# Nanobody substitutions against a colicin/pyocin immunity protein

The target was a colicin immunity protein/pyocin immunity protein from Betaproteobacteria.

Target sequence, possibly a single domain: MNYLTYEAYLDEVTTLLTELYDLDDDAAIKLVMDAQEAEYFSPHDDHEEMRTLERAKEDAVALYQAKQNRNQTQHKQQLRVKGKKRT

Starting nanobody, numbered sequentially rather than by an antibody scheme: DVQLQASGGGSVQAGGSLRLSCVASQNISDFYILGWYRQVPGSQRERVALIFDDEPFYAGSVEGRFTISRDNAKNSIYLQMNNLKPEDSAVYYCRARRDNAYWGQGTQVTVSS

A model of the two together, with the target as the first chain:
């Protein structure tokens, strides 16, 4: 059985982010590194069977969606402070 | 090795449509990412549309106008391009990736205003 190494897995997630979305290399690397620092990939490091191409797609999609959700929440909070006060 | 052959380019007026085809020498169901890129002379090749499994991903400049699809039985990938604009003029390349990426030869698309 040929599972990706941990490093190759993170590289694949990074590559998929640049391929599937309009992220440059630096933005994709930052997103993956931030997730690693947040312990997102600790189960993948511990369990080689999690390091598959199918799961790498799932992680790329999930990390991108989480990034978009953070941007959306931040935008809505700014609207609530500035524009949603109905006096 | 995988051979990819793109076709279907040509000249059209703005607002027109073209359908690009790319035929693979191997079973395309074995690839994780299938897609189209384009390049204007002097510029970097840019992503246009991809399929990962059956989920499409589009560049913002073409979303709503272009549709990517595949036909596994014919080992073919398609790009339906509608409401074409002069800025869509480029050489279009198909790409297939599993562990490695393979590129087709380009097909020229020219959109006149």
């Amino acid at each position: 059985m040929n599972y990706l190494t941990y490093e190759a897995y993170l590289d694949e997630v990074t590559t998929l982010l640049t391929e599937l979305y309009d992220l440059d290399d630096d933005a994709a690397i930052k997103l993956v590194m931030d997730a690693q620092e947040a312990e997102y990939f600790s189960p993948h490091d511990d369990h080689e069977e999690m390091r598959t191409l199918e799961r790498a797609k799932e992680d790329a999609v999930a990390l991108y969606q989480a990034k978009q959700n953070r941007n959306q929440t931040q935008h809505k909070q700014q609207l609530r402070v500035k524009g949603k006060k109905r006096t | 090795d995988v051979q990819l052959q793109a076709s279907g380019g040509g000249s059209v007026q703005a607002g027109g449509s073209l359908r690009l085809s790319c035929v693979a020498s191997q079973n395309i169901s074995d690839f994780y990412i299938l897609g189209w890129y384009r390049q204007v002379p002097g510029s970097q090749r840019e992503r246009v549309a991809l399929i990962f499994d059956d989920e499409p991903f589009y560049a913002g400049s073409v979303e709503g106008r272009f549709t990517i699809s595949r036909d596994n039985a014919k080992n073919s990938i398609y790009l339906q391009m509608n409401n074409l604009k002069p800025e869509d003029s480029a050489v279009y390349y198909c790409r297939a990736r599993r562990d490695n990426a393979y590129w087709g030869q380009g097909t020229q698309v020219t959109v006149s205003s």

All structures and binding effects were predicted from computer models, not measured.

## Round 1: F52->D, F57->L, R95->F

The binder with F52->D and F57->L in CDR2 and R95->F in CDR3 was predicted to bind worse than the starting design, the initial baseline. Neither could be placed reliably on the target, so contacts offered no explanation.

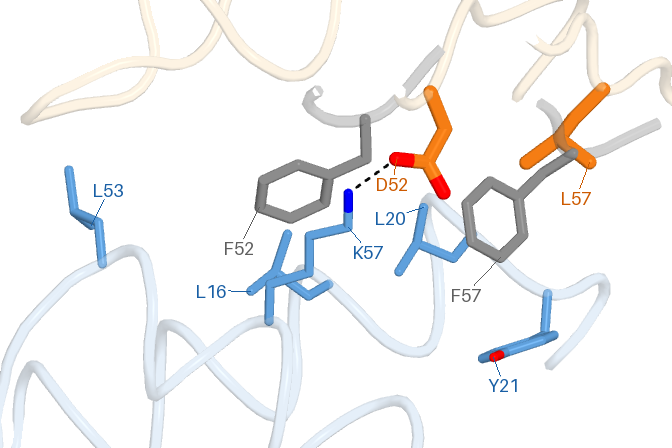
F52->D and F57->L with target L16, L20, Y21, L53 and K57 (old side chains gray, new orange, target blue). In every panel, a dashed line is a polar contact in that particular model; the text follows the consensus of the predictions, so the two can differ.

## Round 2: Y32->T, D53->E, R95->E

Combining Y32->T in CDR1 with D53->E and R95->E underperformed in silico. The set removed an aromatic ring and made the binder more acidic, but its position remained uncertain.

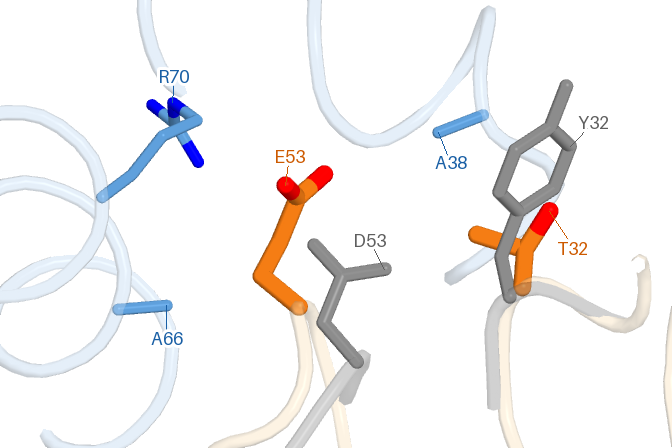
Y32->T and D53->E with target A38, A66 and R70, the old binder overlaid on the new pose.

## Round 3: Y32->D, F52->W, R97->P

Y32->D, F52->W and R97->P, one in each CDR, were predicted to destabilize the complex. Again, no dependable binding geometry emerged to show why.

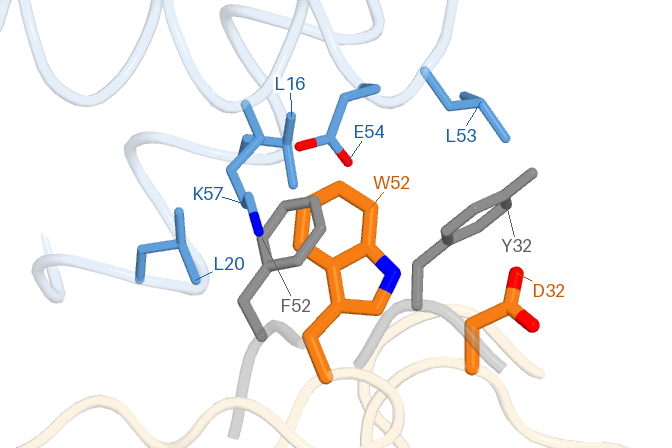
F52->W and Y32->D with target L16, L20, L53, E54 and K57.

## Round 4: F57->L

On its own, F57->L was predicted to bind worse. The substitution kept this CDR2 position hydrophobic but removed its ring. The pose stayed unresolved, and the starting design remained the baseline.

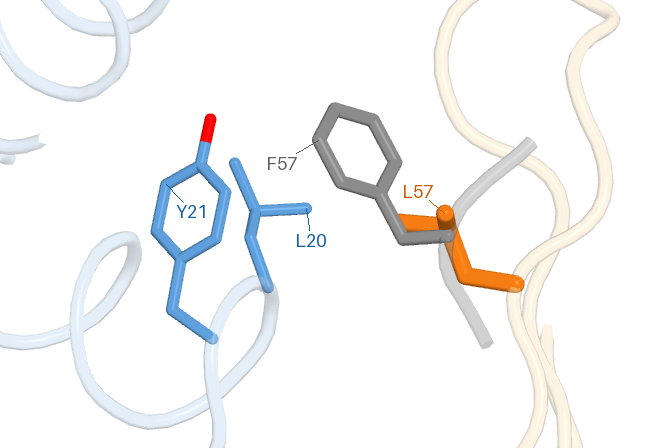
F57->L with target L20 and Y21.

## Round 5: Y32->L, I33->P, L50->V

With Y32->L and I33->P in CDR1 and L50->V in CDR2, the binder was predicted to bind far better and became the baseline. A credible pose now appeared: binder P33 rested against target E19 and binder V50 against target L20, while binder L32 had no consistent partner. Smaller side chains may have let the loops settle against this helix, although no single substitution could be credited.

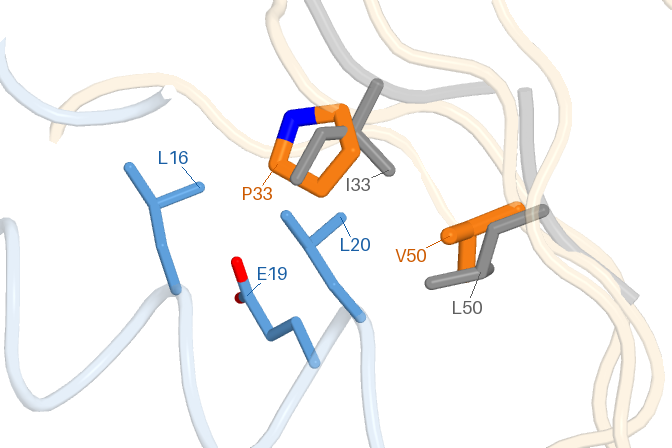
I33->P and L50->V with target L16, E19 and L20.

## Round 6: V50->K

V50->K underperformed by a wide margin in silico. Valine had made a nonpolar contact with target L20, whereas lysine formed salt bridges to target D11 and E12 in a different pose. A long, charged side chain probably could not be accommodated beside the leucine, and the new ion pairs did not appear to compensate.

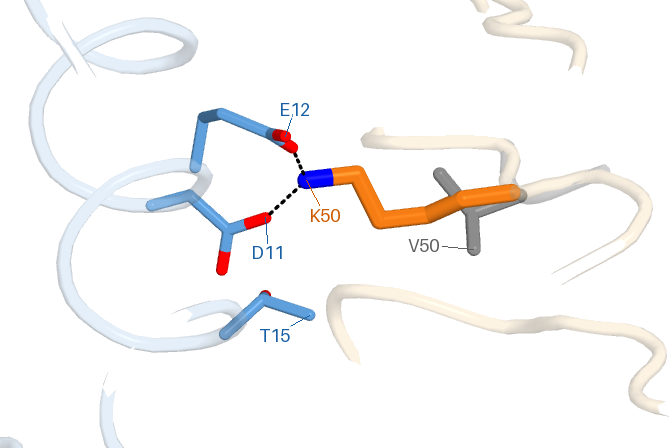
V50->K with target D11, E12 and T15, the old binder overlaid on the new pose.

## Round 7: E55->M

The CDR2 substitution E55->M was predicted to destabilize the complex. Glutamate had formed a salt bridge with target K57, which methionine only grazed, and binder V50 also lost its contact with target L20. This suggested that a negative charge beside the lysine helped hold the loop in place.

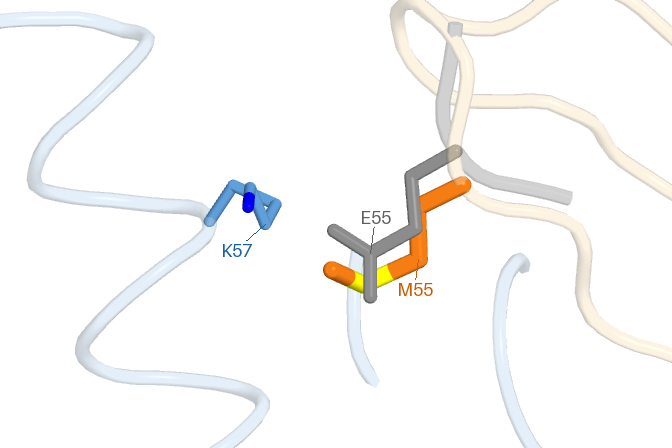
E55->M with target K57.

## Round 8: F57->L

Applied to the round 5 baseline, F57->L was predicted to bind much worse. The binder's phenylalanine had lain against target L20, Y21, K57 and V61; with leucine, the complex could no longer be modelled reliably. The broad, flat ring probably spanned this patch in a way that a smaller, branched side chain could not.

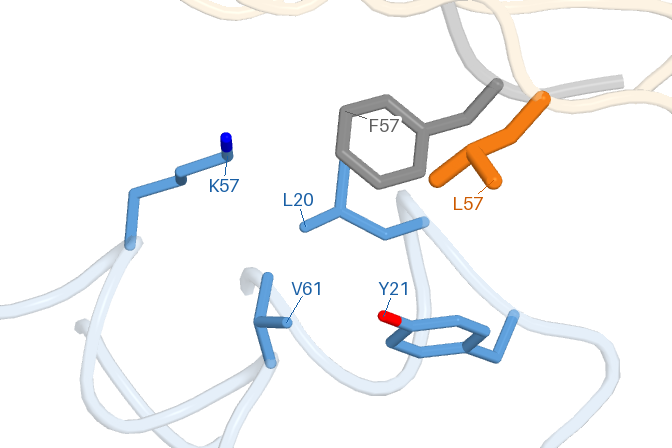
F57->L with target L20, Y21, K57 and V61.

## Round 9: F31->L

F31->L in CDR1 outperformed the baseline in silico and was carried forward. Neither side chain touched the target consistently, so direct contacts did not explain the gain. Binder P33 gained contact with target L16 while binder V50 eased away from target L20, hinting at an indirect adjustment of the loops.

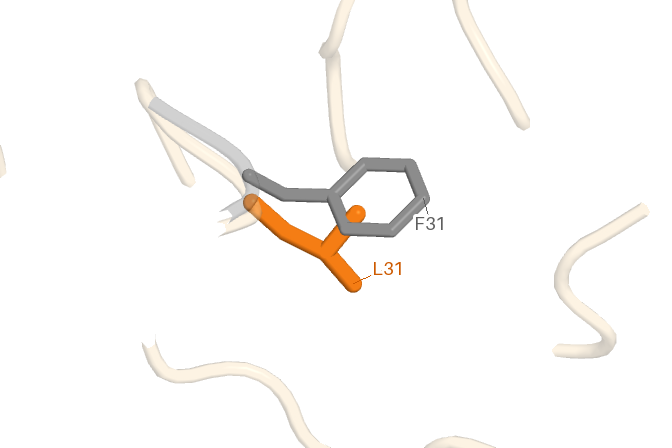
F31->L, with no target residue close enough to be drawn.

## Round 10: V50->N, F52->I, F57->L

Together, V50->N, F52->I and F57->L were predicted to destabilize the complex greatly, leaving no trustworthy pose. Binder V50 had only brushed target E19 and L20, but binder F52 had covered target L16, L53 and K57. Removing the ring at binder position 57 had been costly alone and may have been sufficient here.

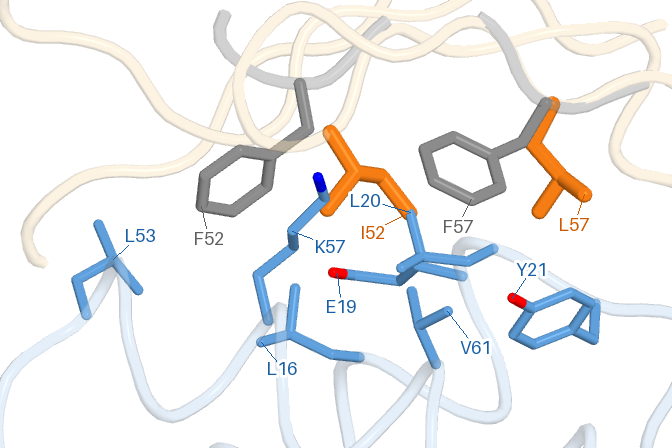
F52->I and F57->L overlaid on the earlier pose, with target L16, E19, L20, Y21, L53, K57 and V61.

## Round 11: L31->F, V50->L, F52->Y

The variant carrying L31->F, V50->L and F52->Y was predicted to bind far worse. Binder F31 stayed clear of the target, and binder L50 leaned on target E19. Binder Y52 retained target L16 and K57 but exchanged packing against L53 for a hydrogen bond to its backbone.

Elsewhere, binder P33 lost target L16. Framework R47 gained target L20 but lost its packing against E19 and its hydrogen bond to the Y21 backbone. The bulkier side chains may have shifted the fit.

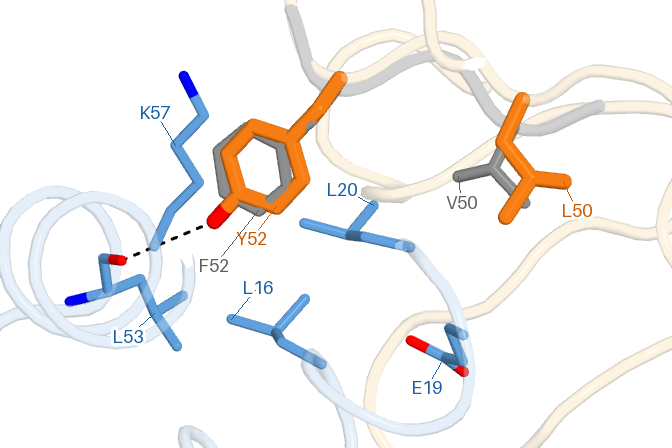
F52->Y and V50->L with target L16, E19, L20, L53 and K57.

## Round 12: P33->M, F57->I, R95->N

P33->M, F57->I and R95->N underperformed severely in silico, and the binder's placement became uncertain. In the baseline, binder P33 had met target L16 and E19, and binder R95 had formed a salt bridge with E19. Losing that charge, along with the ring at binder position 57, plausibly contributed.

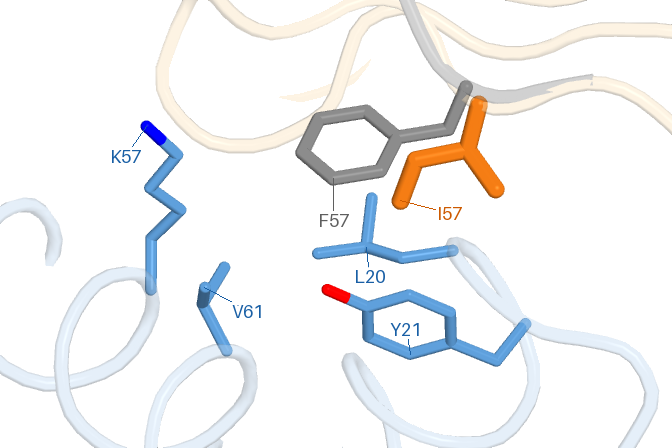
F57->I overlaid on the earlier pose, with target L20, Y21, K57 and V61.

## Round 13: L32->V, P33->I, R97->Y

Much worse binding was predicted for L32->V, P33->I and R97->Y, with no well-defined pose. Binder L32 had been touching target L53, and binder R97 had formed salt bridges with target E12 and E19. Valine has less reach and tyrosine lacks the positive charge, but their effects could not be separated from the proline's replacement.

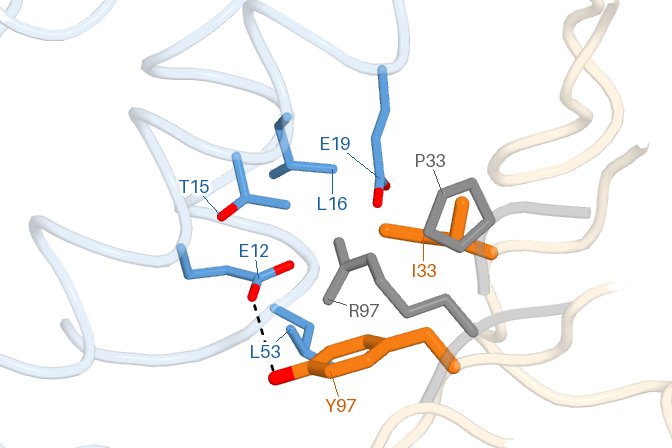
R97->Y and P33->I with target E12, T15, L16, E19 and L53.

## Round 14: P33->I, F57->L, R97->S

The combination of P33->I, F57->L and R97->S was predicted to destabilize the complex markedly. No reliable pose remained, perhaps because the binder had lost both the ring beside target Y21 and a charge facing target E12 and E19.

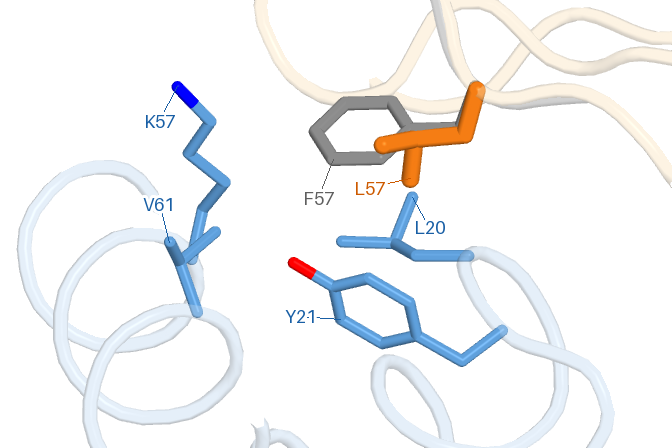
F57->L overlaid on the earlier pose, with target L20, Y21, K57 and V61.

## Round 15: F52->S

Alone, F52->S underperformed heavily in silico and left the binding geometry in doubt. A small, polar serine presumably could not replace the ring's contacts with target L16, L53 and K57, at least with the surrounding binder residues unchanged.

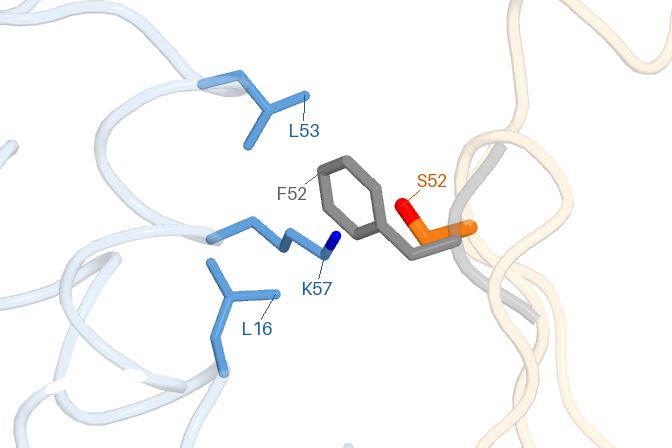
F52->S overlaid on the earlier pose, with target L16, L53 and K57.

## Round 16: F57->Y, A59->H, R97->T

F57->Y, A59->H and R97->T gave a binder predicted to bind far worse, without a convincing pose. Tyrosine added a hydroxyl at a largely nonpolar patch, histidine added bulk where alanine had skimmed target D22, and threonine removed the charge paired with target E12 and E19. Any of these could have been responsible.

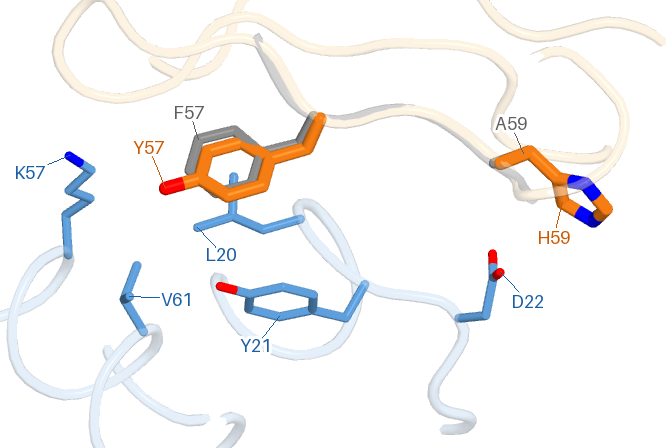
F57->Y and A59->H overlaid on the earlier pose, with target L20, Y21, D22, K57 and V61.

## Round 17: P33->I, F52->S, D99->E

P33->I, F52->S and the CDR3 substitution D99->E were predicted to stabilize the complex and formed the new baseline. Binder I33 kept the proline's contact with target L16 but not E19. Binder S52 replaced the ring's packing with a backbone hydrogen bond to target K57, and binder E99 reached target L53, where aspartate had made no lasting contact.

Binder R98 also gained contact with target L53 and a salt bridge to E54, and binder V50 returned to target L20. Binder D53 no longer sat near the like-charged target E54, although binder R97 stopped packing against target E19. Since F52->S had underperformed alone, the companion substitutions probably compensated, with CDR3 taking over the coverage of target L53.

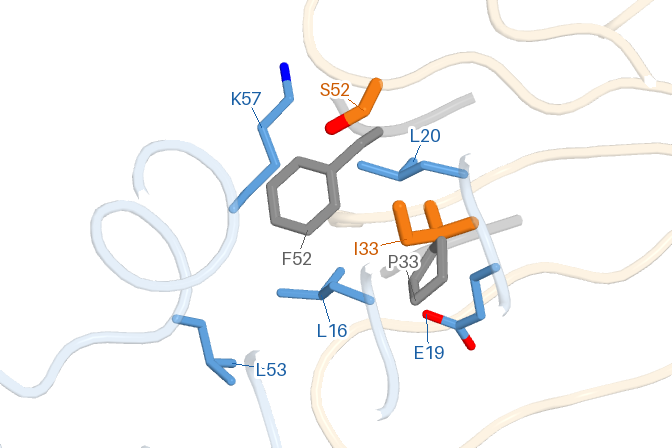
F52->S and P33->I with target L16, E19, L20, L53 and K57.

## Round 18: E55->D, R97->I, R98->W

Introducing E55->D, R97->I and R98->W was predicted to make binding much worse, and the pose became unreliable. Aspartate shortened the acid paired with target K57, while the hydrophobic residues replaced arginines paired with target E12, E19 and E54. Poorer charge complementarity was a likely cause.

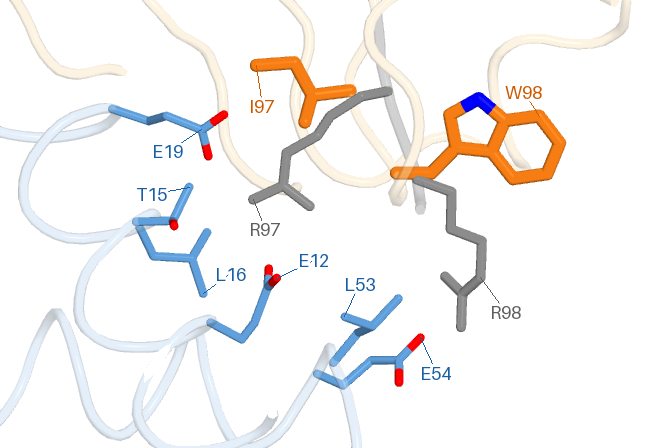
R97->I and R98->W overlaid on the earlier pose, with target E12, T15, L16, E19, L53 and E54.

## Round 19: S52->G, D53->Y, F57->W

The CDR2 set S52->G, D53->Y and F57->W greatly underperformed in silico and could not be positioned with confidence. Glycine may have loosened the backbone that bonded to target K57, and tyrosine added bulk where aspartate had scarcely reached that lysine. Tryptophan may have been too large for the patch around target Y21.

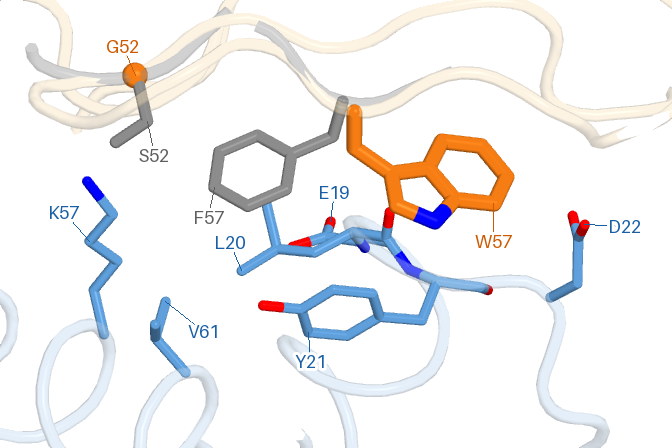
F57->W and S52->G overlaid on the earlier pose, with target E19, L20, Y21, D22, K57 and V61.

## What the predictions favored

The best design came from round 17. It differed from the start by F31->L, Y32->L, L50->V, F52->S and D99->E, and was predicted to bind far better, through a confidently modelled interface.

Final sequence: DVQLQASGGGSVQAGGSLRLSCVASQNISDLLILGWYRQVPGSQRERVAVISDDEPFYAGSVEGRFTISRDNAKNSIYLQMNNLKPEDSAVYYCRARRENAYWGQGTQVTVSS

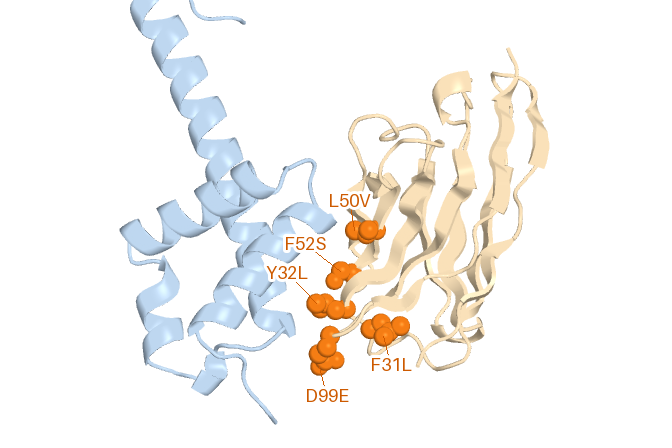
The final complex, with the target pale blue, the binder pale orange and side chains differing from the start as orange spheres.

The predictions favored nonpolar contacts across two target helices: binder F57 against target L20, Y21, K57 and V61, with binder L32, I33 and V50 meeting target L53, L16 and L20, respectively. Leucine was preferred to phenylalanine at binder position 31, apparently indirectly.

Complementary charges surrounded these contacts. Binder R95 paired with target E19, R97 with E12 and E19, R98 with E54, and E55 with K57. Framework R47, never varied, paired with target D22 and hydrogen-bonded to the backbone of E19 through Y21.

Within the binder, the predictions argued against replacing F57, placing lysine at position 50 or neutralizing E55. They also disfavored removing the CDR3 arginines, though these were changed only in combinations. Serine at position 52 was favored only alongside I33 and E99.